The target is a halobacterial output domain-containing protein from Haloarchaeobius.

Target sequence: MHEDEHTESKATVQRQFDFEGIDPSMAVVQTLAEATEQPPLQVETLFDYIDPDALDTLLRSSGHGDFEPVTSVVFSIEERTVTVGCDGFVVVAGP

Starting nanobody, numbered sequentially along the chain: QVQLVESGGGLVQPRGSLRLSCAASGFGVVIFSVSWYRQAPGKEREMVSTIKLYSRKINYSDSVKGRFTISRDNAKNTVYLHMNSLKPEDTAVYYCNADTIDDNPWGQGTQVTVSS

Here is the predicted structure of the unmutated complex.
């Protein structure tokens, strides 16, 4: 199985990010921009679908002590499915 | 790759106004922030204003605060610098600069000259 594989579907984009260098919310917006081929200022804002500060906080709160950590968040933007892993993996699939 | 083109510079009288435009092009690359810089003859390039597009945070240098306003029009892929109450010391070449995940491109600059 290949690492860092980019699925060949035109509707699916996968990216690996380092969340110490980029906020999870920004990684999602960048991956969406690649999947939709949008102009630089016309990529739809994450604010319409999920609170970006909440997303960033959730994925960066990598478990304090005894709690089971959140491993990923899945949500929909229009007819696309977005998966964001705490390990920095972002997938935009669909429609 | 993102490309930036500035426009709107010119010669203006003191206390006049100008609107500079920074038009962005390219696809599939997000601009996270746009900054305006300026460079007067014999001086270092200095920051004028920054807009962070997702946090919507705007910063101004002290020298322009209250006189300049940065804004954006996403439908036109353009960031503006609205300059009011212009002074001779505002004379400079004005550049826009973008932060993207790949690089930090600069425009070519547009000359603003405020007569003394």
């Amino acid at each position: 199985m290949h690492e860092d594989e980019h699925t060949e579907s035109k509707a699916t984009v996968q990216r690996q990010f380092d969340f110490e260098g980029i906020d999870p919310s920004m990684a999602v917006v960048q991956t969406l921009a690649e999947a939709t081929e949008q102009p630089p200022l016309q990529v739809e804002t994450l604010f319409d679908y999920i609170d970006p500060d909440a997303l960033d906080t959730l994925l960066r709160s990598s478990g304090h002590g005894d709690f089971e950590p959140v491993t990923s968040v899945v949500f929909s933007i229009e007819e696309r499915t977005v998966t964001v892993g705490c390990d920095g993996f972002v997938v935009v699939a669909g429609p | 790759q993102v490309q930036l083109v500035e426009s709107g510079g010119g010669l203006v009288q003191p206390r006049g106004s100008l609107r500079l435009s920074c038009a962005a092009s390219g696809f599939g690359v997000v601009i996270f922030s746009v900054s305006w810089y300026r460079q007067a003859p014999g001086k270092e390039r200095e920051m004028v204003s920054t807009i962070k597009l997702y946090s919507r945070k705007i910063n101004y240098s002290d020298s322009v605060k209250g006189r300049f306003t940065i804004s954006r029009d996403n439908a036109k892929n353009t960031v503006y610098l609205h300059m009011n109450s212009l002074k001779p010391e505002d004379t400079a070449v004005y550049y826009c600069n973008a932060d993207t995940i790949d690089d930090n491109p600069w425009g070519q600059g547009t000359q603003v000259t405020v007569s003394s």

All structures and binding outcomes here are computed predictions, with no affinity measurements behind them.

Q: What does F27H+V29P do in the nanobody's CDR1?

A: Predicted binding is about the same, so the starting design remains the parent. H27 gives up the packing of F27 against target E37 and P39, and binder G28 loses its hydrogen bonds to target Q30 and Q38. New packing on target L41 and V29 may compensate.

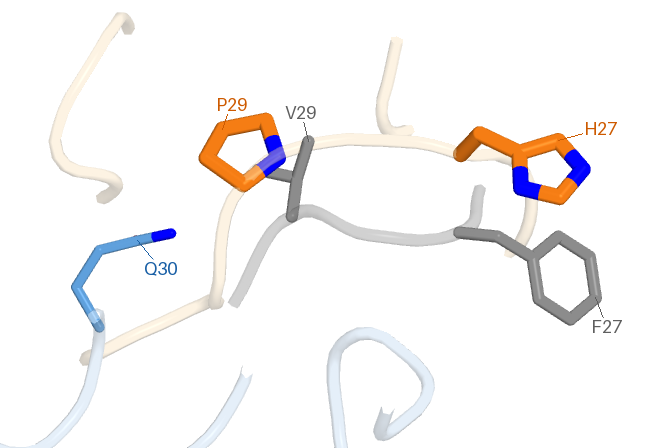
F27H+V29P near target Q30, with the old binder overlaid on the new pose, old side chains in gray, new ones in orange and target residues in blue. Only one of the repeated predictions is pictured each time, with dashes for its possible hydrogen bonds; the discussion ignores those that don't recur across predictions.

Q: And F27Y alone?

A: This design is also predicted to bind about as well as the parent, which stays. The ring now rests on target Q38 and P39 instead of E37 and P39, and its added hydroxyl brings no evident benefit.

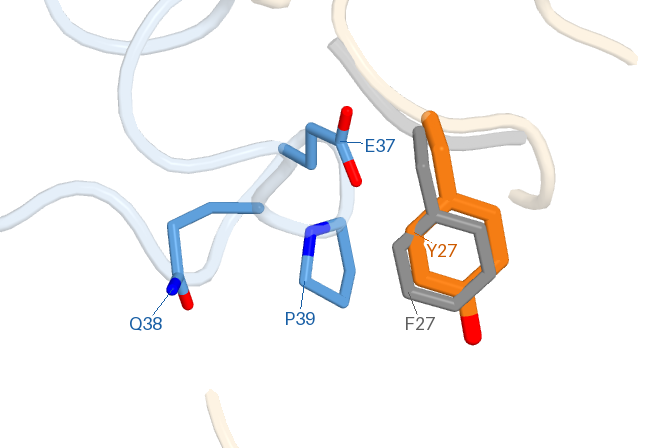
F27Y beside target E37, Q38 and P39.

Q: How does F27N+F32W fare?

A: Predicted binding is essentially unchanged, and neither substitution is kept. N27 hydrogen-bonds to the backbone of target E37, which phenylalanine's side chain cannot do. W32 extends the packing from target M26 to I22, while binder R56 leaves target F47.

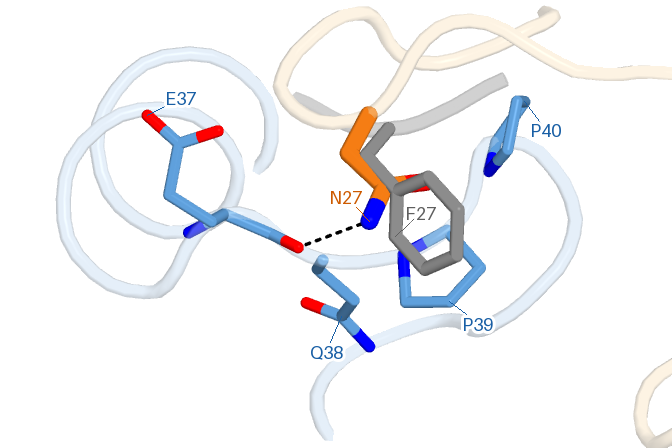
F27N beside target E37, Q38, P39 and P40.

Q: What about F32L?

A: It is a poorer predicted binder and is dropped. The parent's F32 lies against target M26, whereas the leucine design has no reliable pose. Aromatic rings pair well with methionine, which may be what leucine lacks.

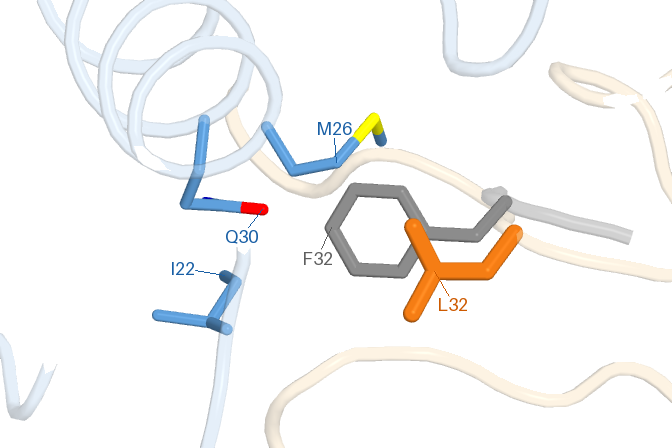
F32L near target I22, M26 and Q30.

Q: What happens when F32T in CDR1 accompanies I101W in CDR3?

A: The prediction is level with the parent, which is retained. T32 still touches target M26, so a ring is not indispensable there. W101 keeps isoleucine's contacts with target F17 and Q30 and adds R15, possibly offsetting the smaller residue at 32.

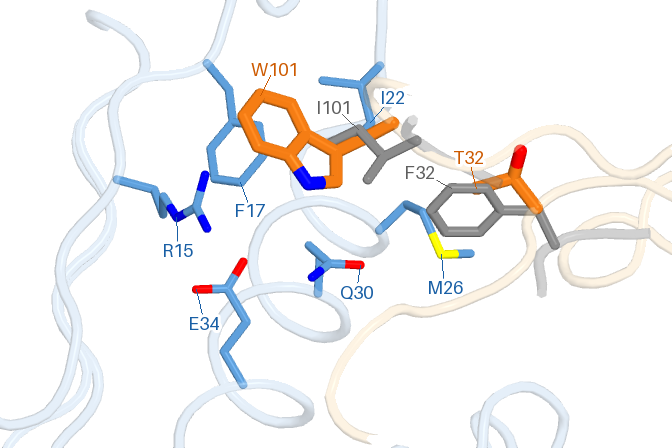
F32T+I101W with target R15, F17, M26 and Q30.

Q: How does CDR1 respond to G28D+V29I?

A: The design is predicted to bind more weakly and is set aside. Its placement is uncertain. In the parent, binder V29 only grazes the target, but the G28 backbone hydrogen-bonds to target Q30 and Q38. A side chain might crowd that close approach, though the pair cannot be separated.

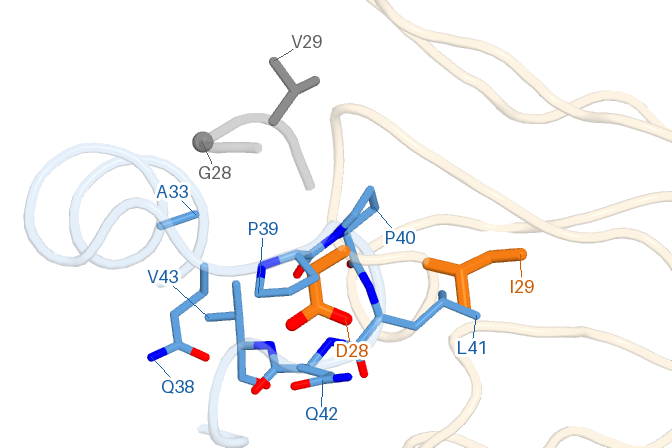
G28D+V29I overlaid on the parent's pose, near target Q38, P39 and P40.

Q: What comes of G26N+V30T?

A: A poorer predicted binder results, with no dependable pose, and the parent stands. Binder G26 has little target contact, while binder V30 packs against V29 and Q30 on a target helix. Threonine's hydroxyl may suit that nonpolar contact badly, or the loop may need its glycine.

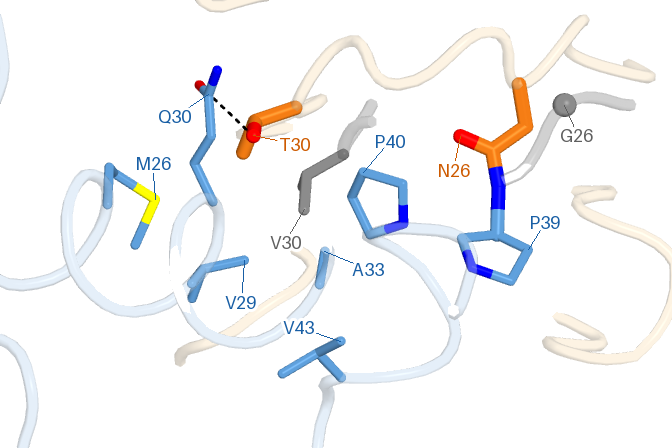
G26N+V30T near target V29, Q30, P39 and P40.

Q: Turning to CDR2, what does Y54F do?

A: It is predicted to bind more tightly and becomes the parent. Y54 touches only target V29, whereas F54 reaches M26, V29 and F47. Removing the hydroxyl probably lets the ring settle into this hydrophobic patch. Binder N74 also gains a hydrogen bond to target E44, and R56 leaves target F47.

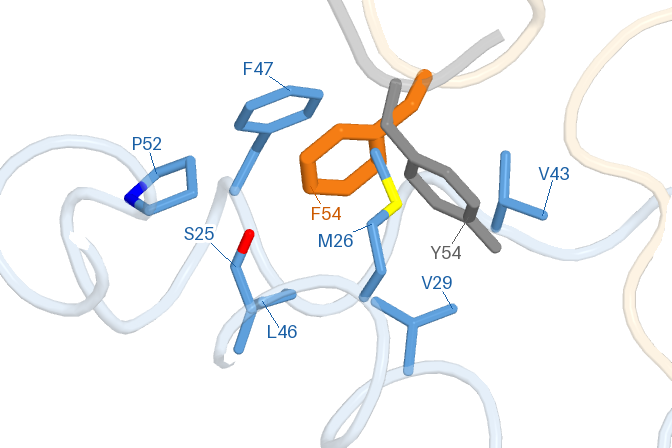
Y54F among target M26, V29 and F47.

Q: What is the effect of G26V?

A: Predicted binding is much weaker, so glycine stays. G26 merely brushes target P39 and P40, and the valine design cannot be placed with confidence. Contacts do not explain this, but glycine may permit a loop shape that branched valine resists.

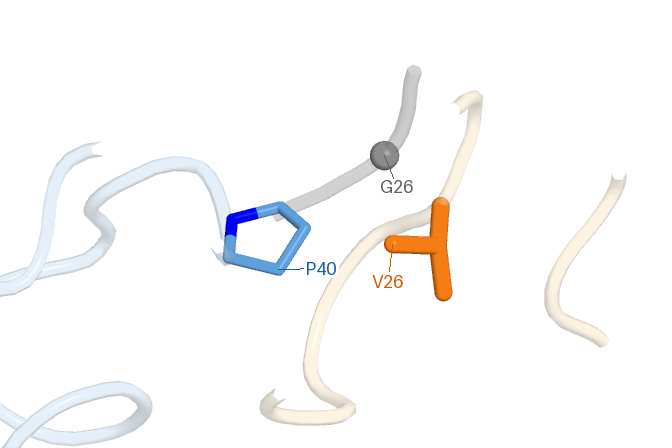
G26V near target P40.

Q: How does F27N+V30L compare with the parent?

A: It is a better predicted binder, and both substitutions are carried forward. N27 again bonds to the backbone of target E37. L30 keeps valine's backbone bond to target Q30 and its packing on V29 and V43, and its longer side chain reaches A33, Q38 and L46, plausibly filling a largely nonpolar pocket. Salt bridges also appear from binder R56 to target E44 and from binder D102 to target R15.

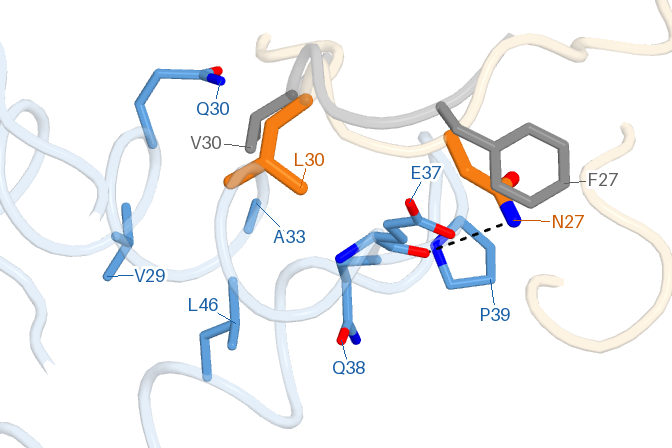
F27N+V30L with target V29, A33, E37, Q38 and L46.

Q: What follows from F32W+K57R?

A: This design is predicted to bind far more weakly and is discarded. W32 contacts target I22 in place of M26, while position 57 makes no lasting contact before or after. Binder L30 loses target L46, binder I101 loses target I22, and the R56 salt bridge breaks. The larger ring may displace this parent's fit, although it was tolerated earlier and K57R could contribute.

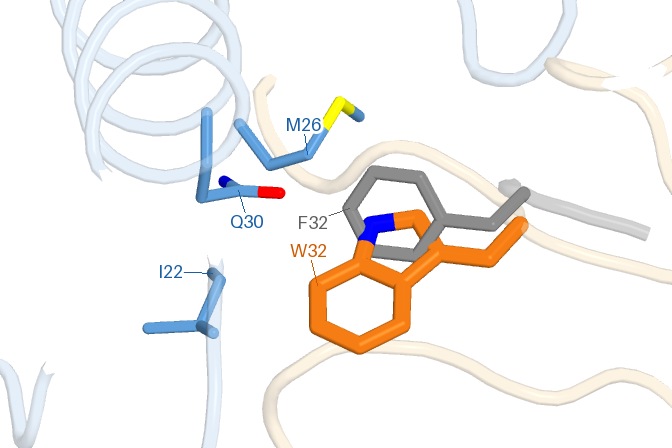
F32W near target I22, M26 and Q30.

Q: And V29L+L30V?

A: Weaker binding is predicted, so the parent is unchanged. Binder position 29 remains peripheral, while valine at 30 no longer reaches target A33, Q38 or L46. This supports the value of leucine's length, without isolating it.

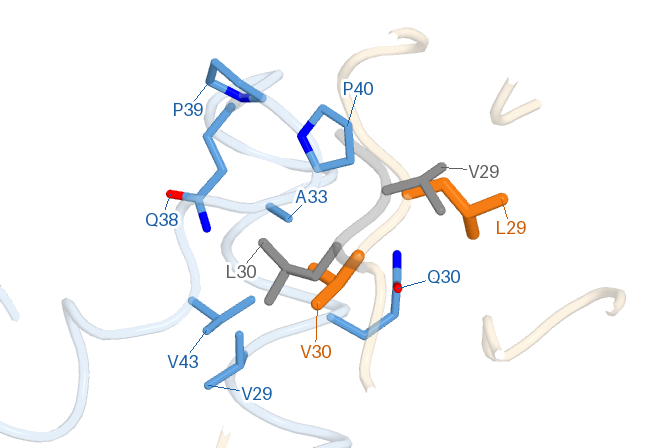
V29L+L30V with target V29, Q30, A33, Q38 and V43.

Q: What does L30S+I101T do?

A: It makes a much poorer predicted binder, with no trustworthy pose, and is not kept. The parent's L30 occupies its pocket, and I101 packs on target F17, I22 and Q30. Smaller, polar side chains would probably weaken both hydrophobic contacts.

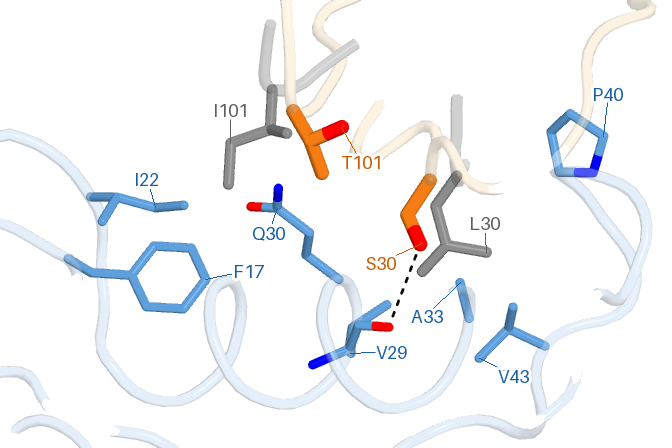
L30S+I101T near target F17, I22, V29, A33 and V43.

Q: How does N27K+G28K turn out?

A: Predicted binding falls sharply, the pose is unresolved, and the parent remains. Lysines might seem to complement target E34 and E37. However, they replace the asparagine bonded to the E37 backbone and the glycine bonded to target Q30 and Q38, where fit may matter more than charge.

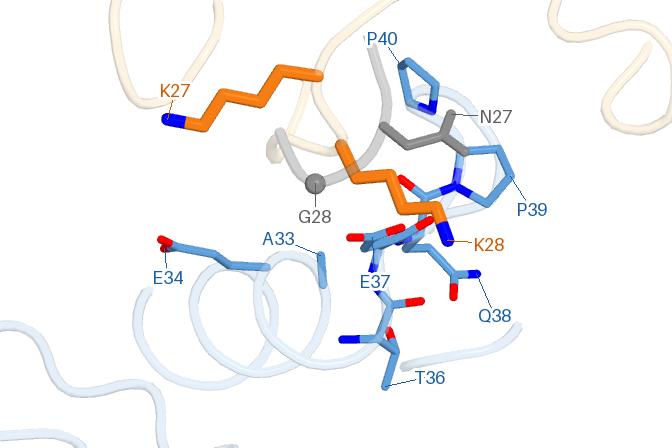
N27K+G28K overlaid on the parent's pose, near target E34, E37 and Q38.

Q: What does F54Y do in this parent?

A: The design is predicted to bind much more weakly and is dropped. F54 packs on target F47 here, while the tyrosine version has no convincing pose. As in the earlier comparison, the hydroxyl appears costly on this nonpolar patch.

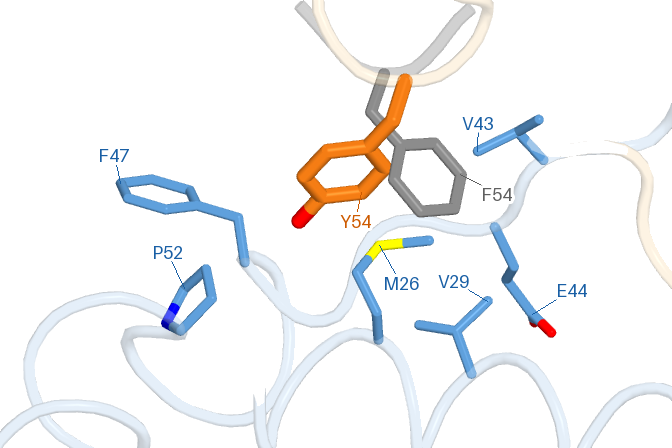
F54Y near target M26, V29, V43 and F47.

Q: What about F54L+N104S?

A: Tighter binding is predicted, and this design becomes the parent. L54 keeps the contact with target F47 and adds V43 and E44, suggesting that a branched aliphatic chain fits well. CDR3 position 104 has no persistent target contact in either form, so leucine is the likelier cause, though it is not tested alone.

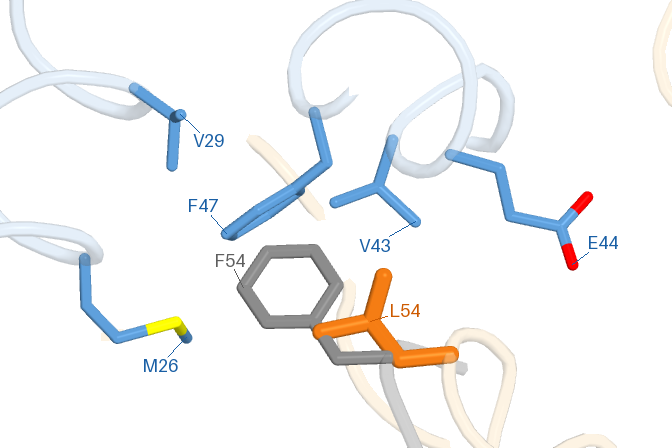
F54L with target V43, E44 and F47.

Q: How does L53P+I101L fare?

A: It is a far poorer predicted binder, lacking a credible pose, and neither substitution is retained. In the parent, L53 packs on target L41, and I101 on target I22 and Q30. Proline could distort CDR2, and leucine's different branching could alter the CDR3 contact.

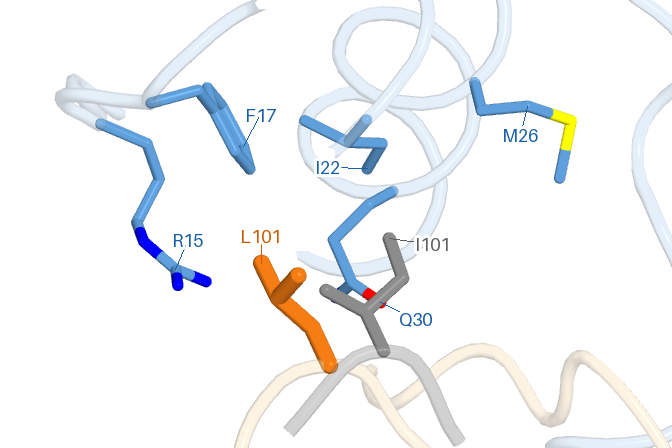
I101L near target F17, I22 and Q30.

Q: What happens with N27S+G28A?

A: Much weaker binding is predicted, and the parent stays. No reliable pose emerges. Serine may be too short to copy N27's bond to target E37, and even a methyl group at 28 may obstruct the backbone pairing with target Q38.

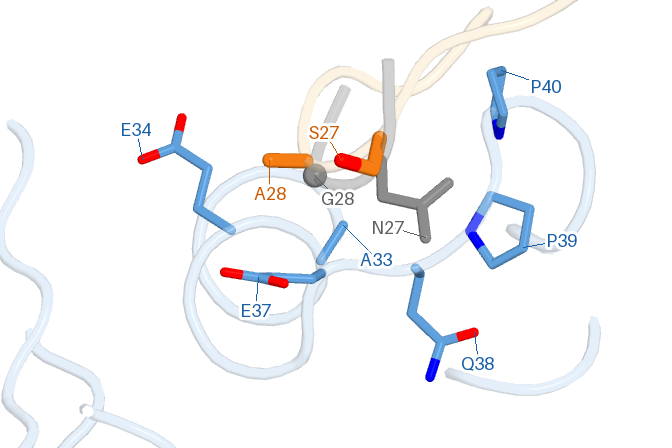
N27S+G28A near target E37, Q38 and P39.

Q: What is the result of I31T+F32M?

A: This design is predicted to bind far more weakly and is set aside, its position uncertain. The parent's I31 packs on target P40 and L41 and forms a backbone hydrogen bond with P40, while F32 covers target M26 and V43. A polar threonine and a flexible methionine may support these contacts less well.

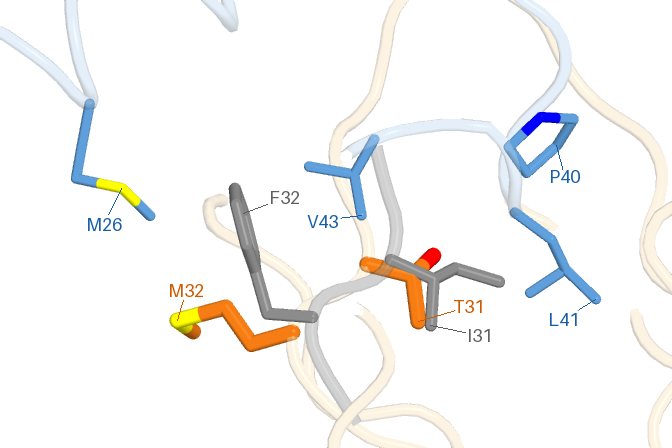
I31T+F32M overlaid on the parent's pose, with target M26, P40, L41 and V43.

The best design overall carries F27N+V30L+Y54L+N104S. It is a much better predicted binder than the start, with moderate confidence in its modelled interface.

Final sequence: QVQLVESGGGLVQPRGSLRLSCAASGNGVLIFSVSWYRQAPGKEREMVSTIKLLSRKINYSDSVKGRFTISRDNAKNTVYLHMNSLKPEDTAVYYCNADTIDDSPWGQGTQVTVSS

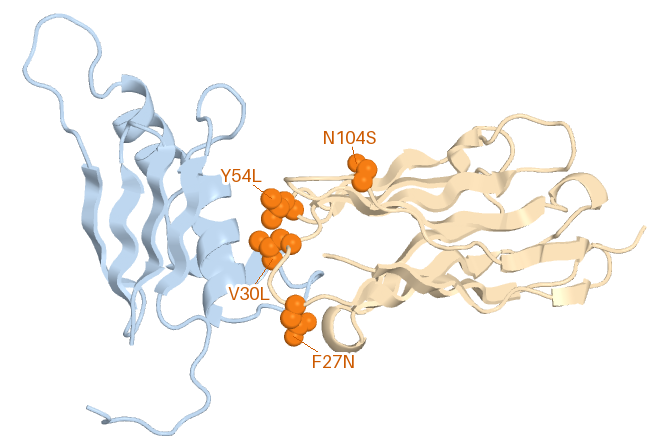
The final complex, with the target in pale blue, the binder in pale orange and side chains that differ from the start as orange spheres.

The predictions favor a binder whose CDR1 lies closely along the target's E37 to L41 loop and neighboring helices. That means glycine at 28 for backbone bonding, asparagine at 27 as one workable partner for target E37, and leucine at 30 reaching target V29, A33, V43 and L46. Binder I31 and L53 cover target L41, F32 meets target M26, and I101 meets target I22. Position 54 does best with a nonpolar side chain against target F47, with leucine in the best design. Around this core, binder R56 and R72 pair with target E44, and D102 with target R15, although those salt bridges are not tested directly.

The predictions disfavor valine in place of binder G26, tyrosine at 54 and leucine at 32. On the less direct evidence of paired substitutions, they also argue against any side chain at 28, small or polar residues at 30, 31 and 101, and proline at 53.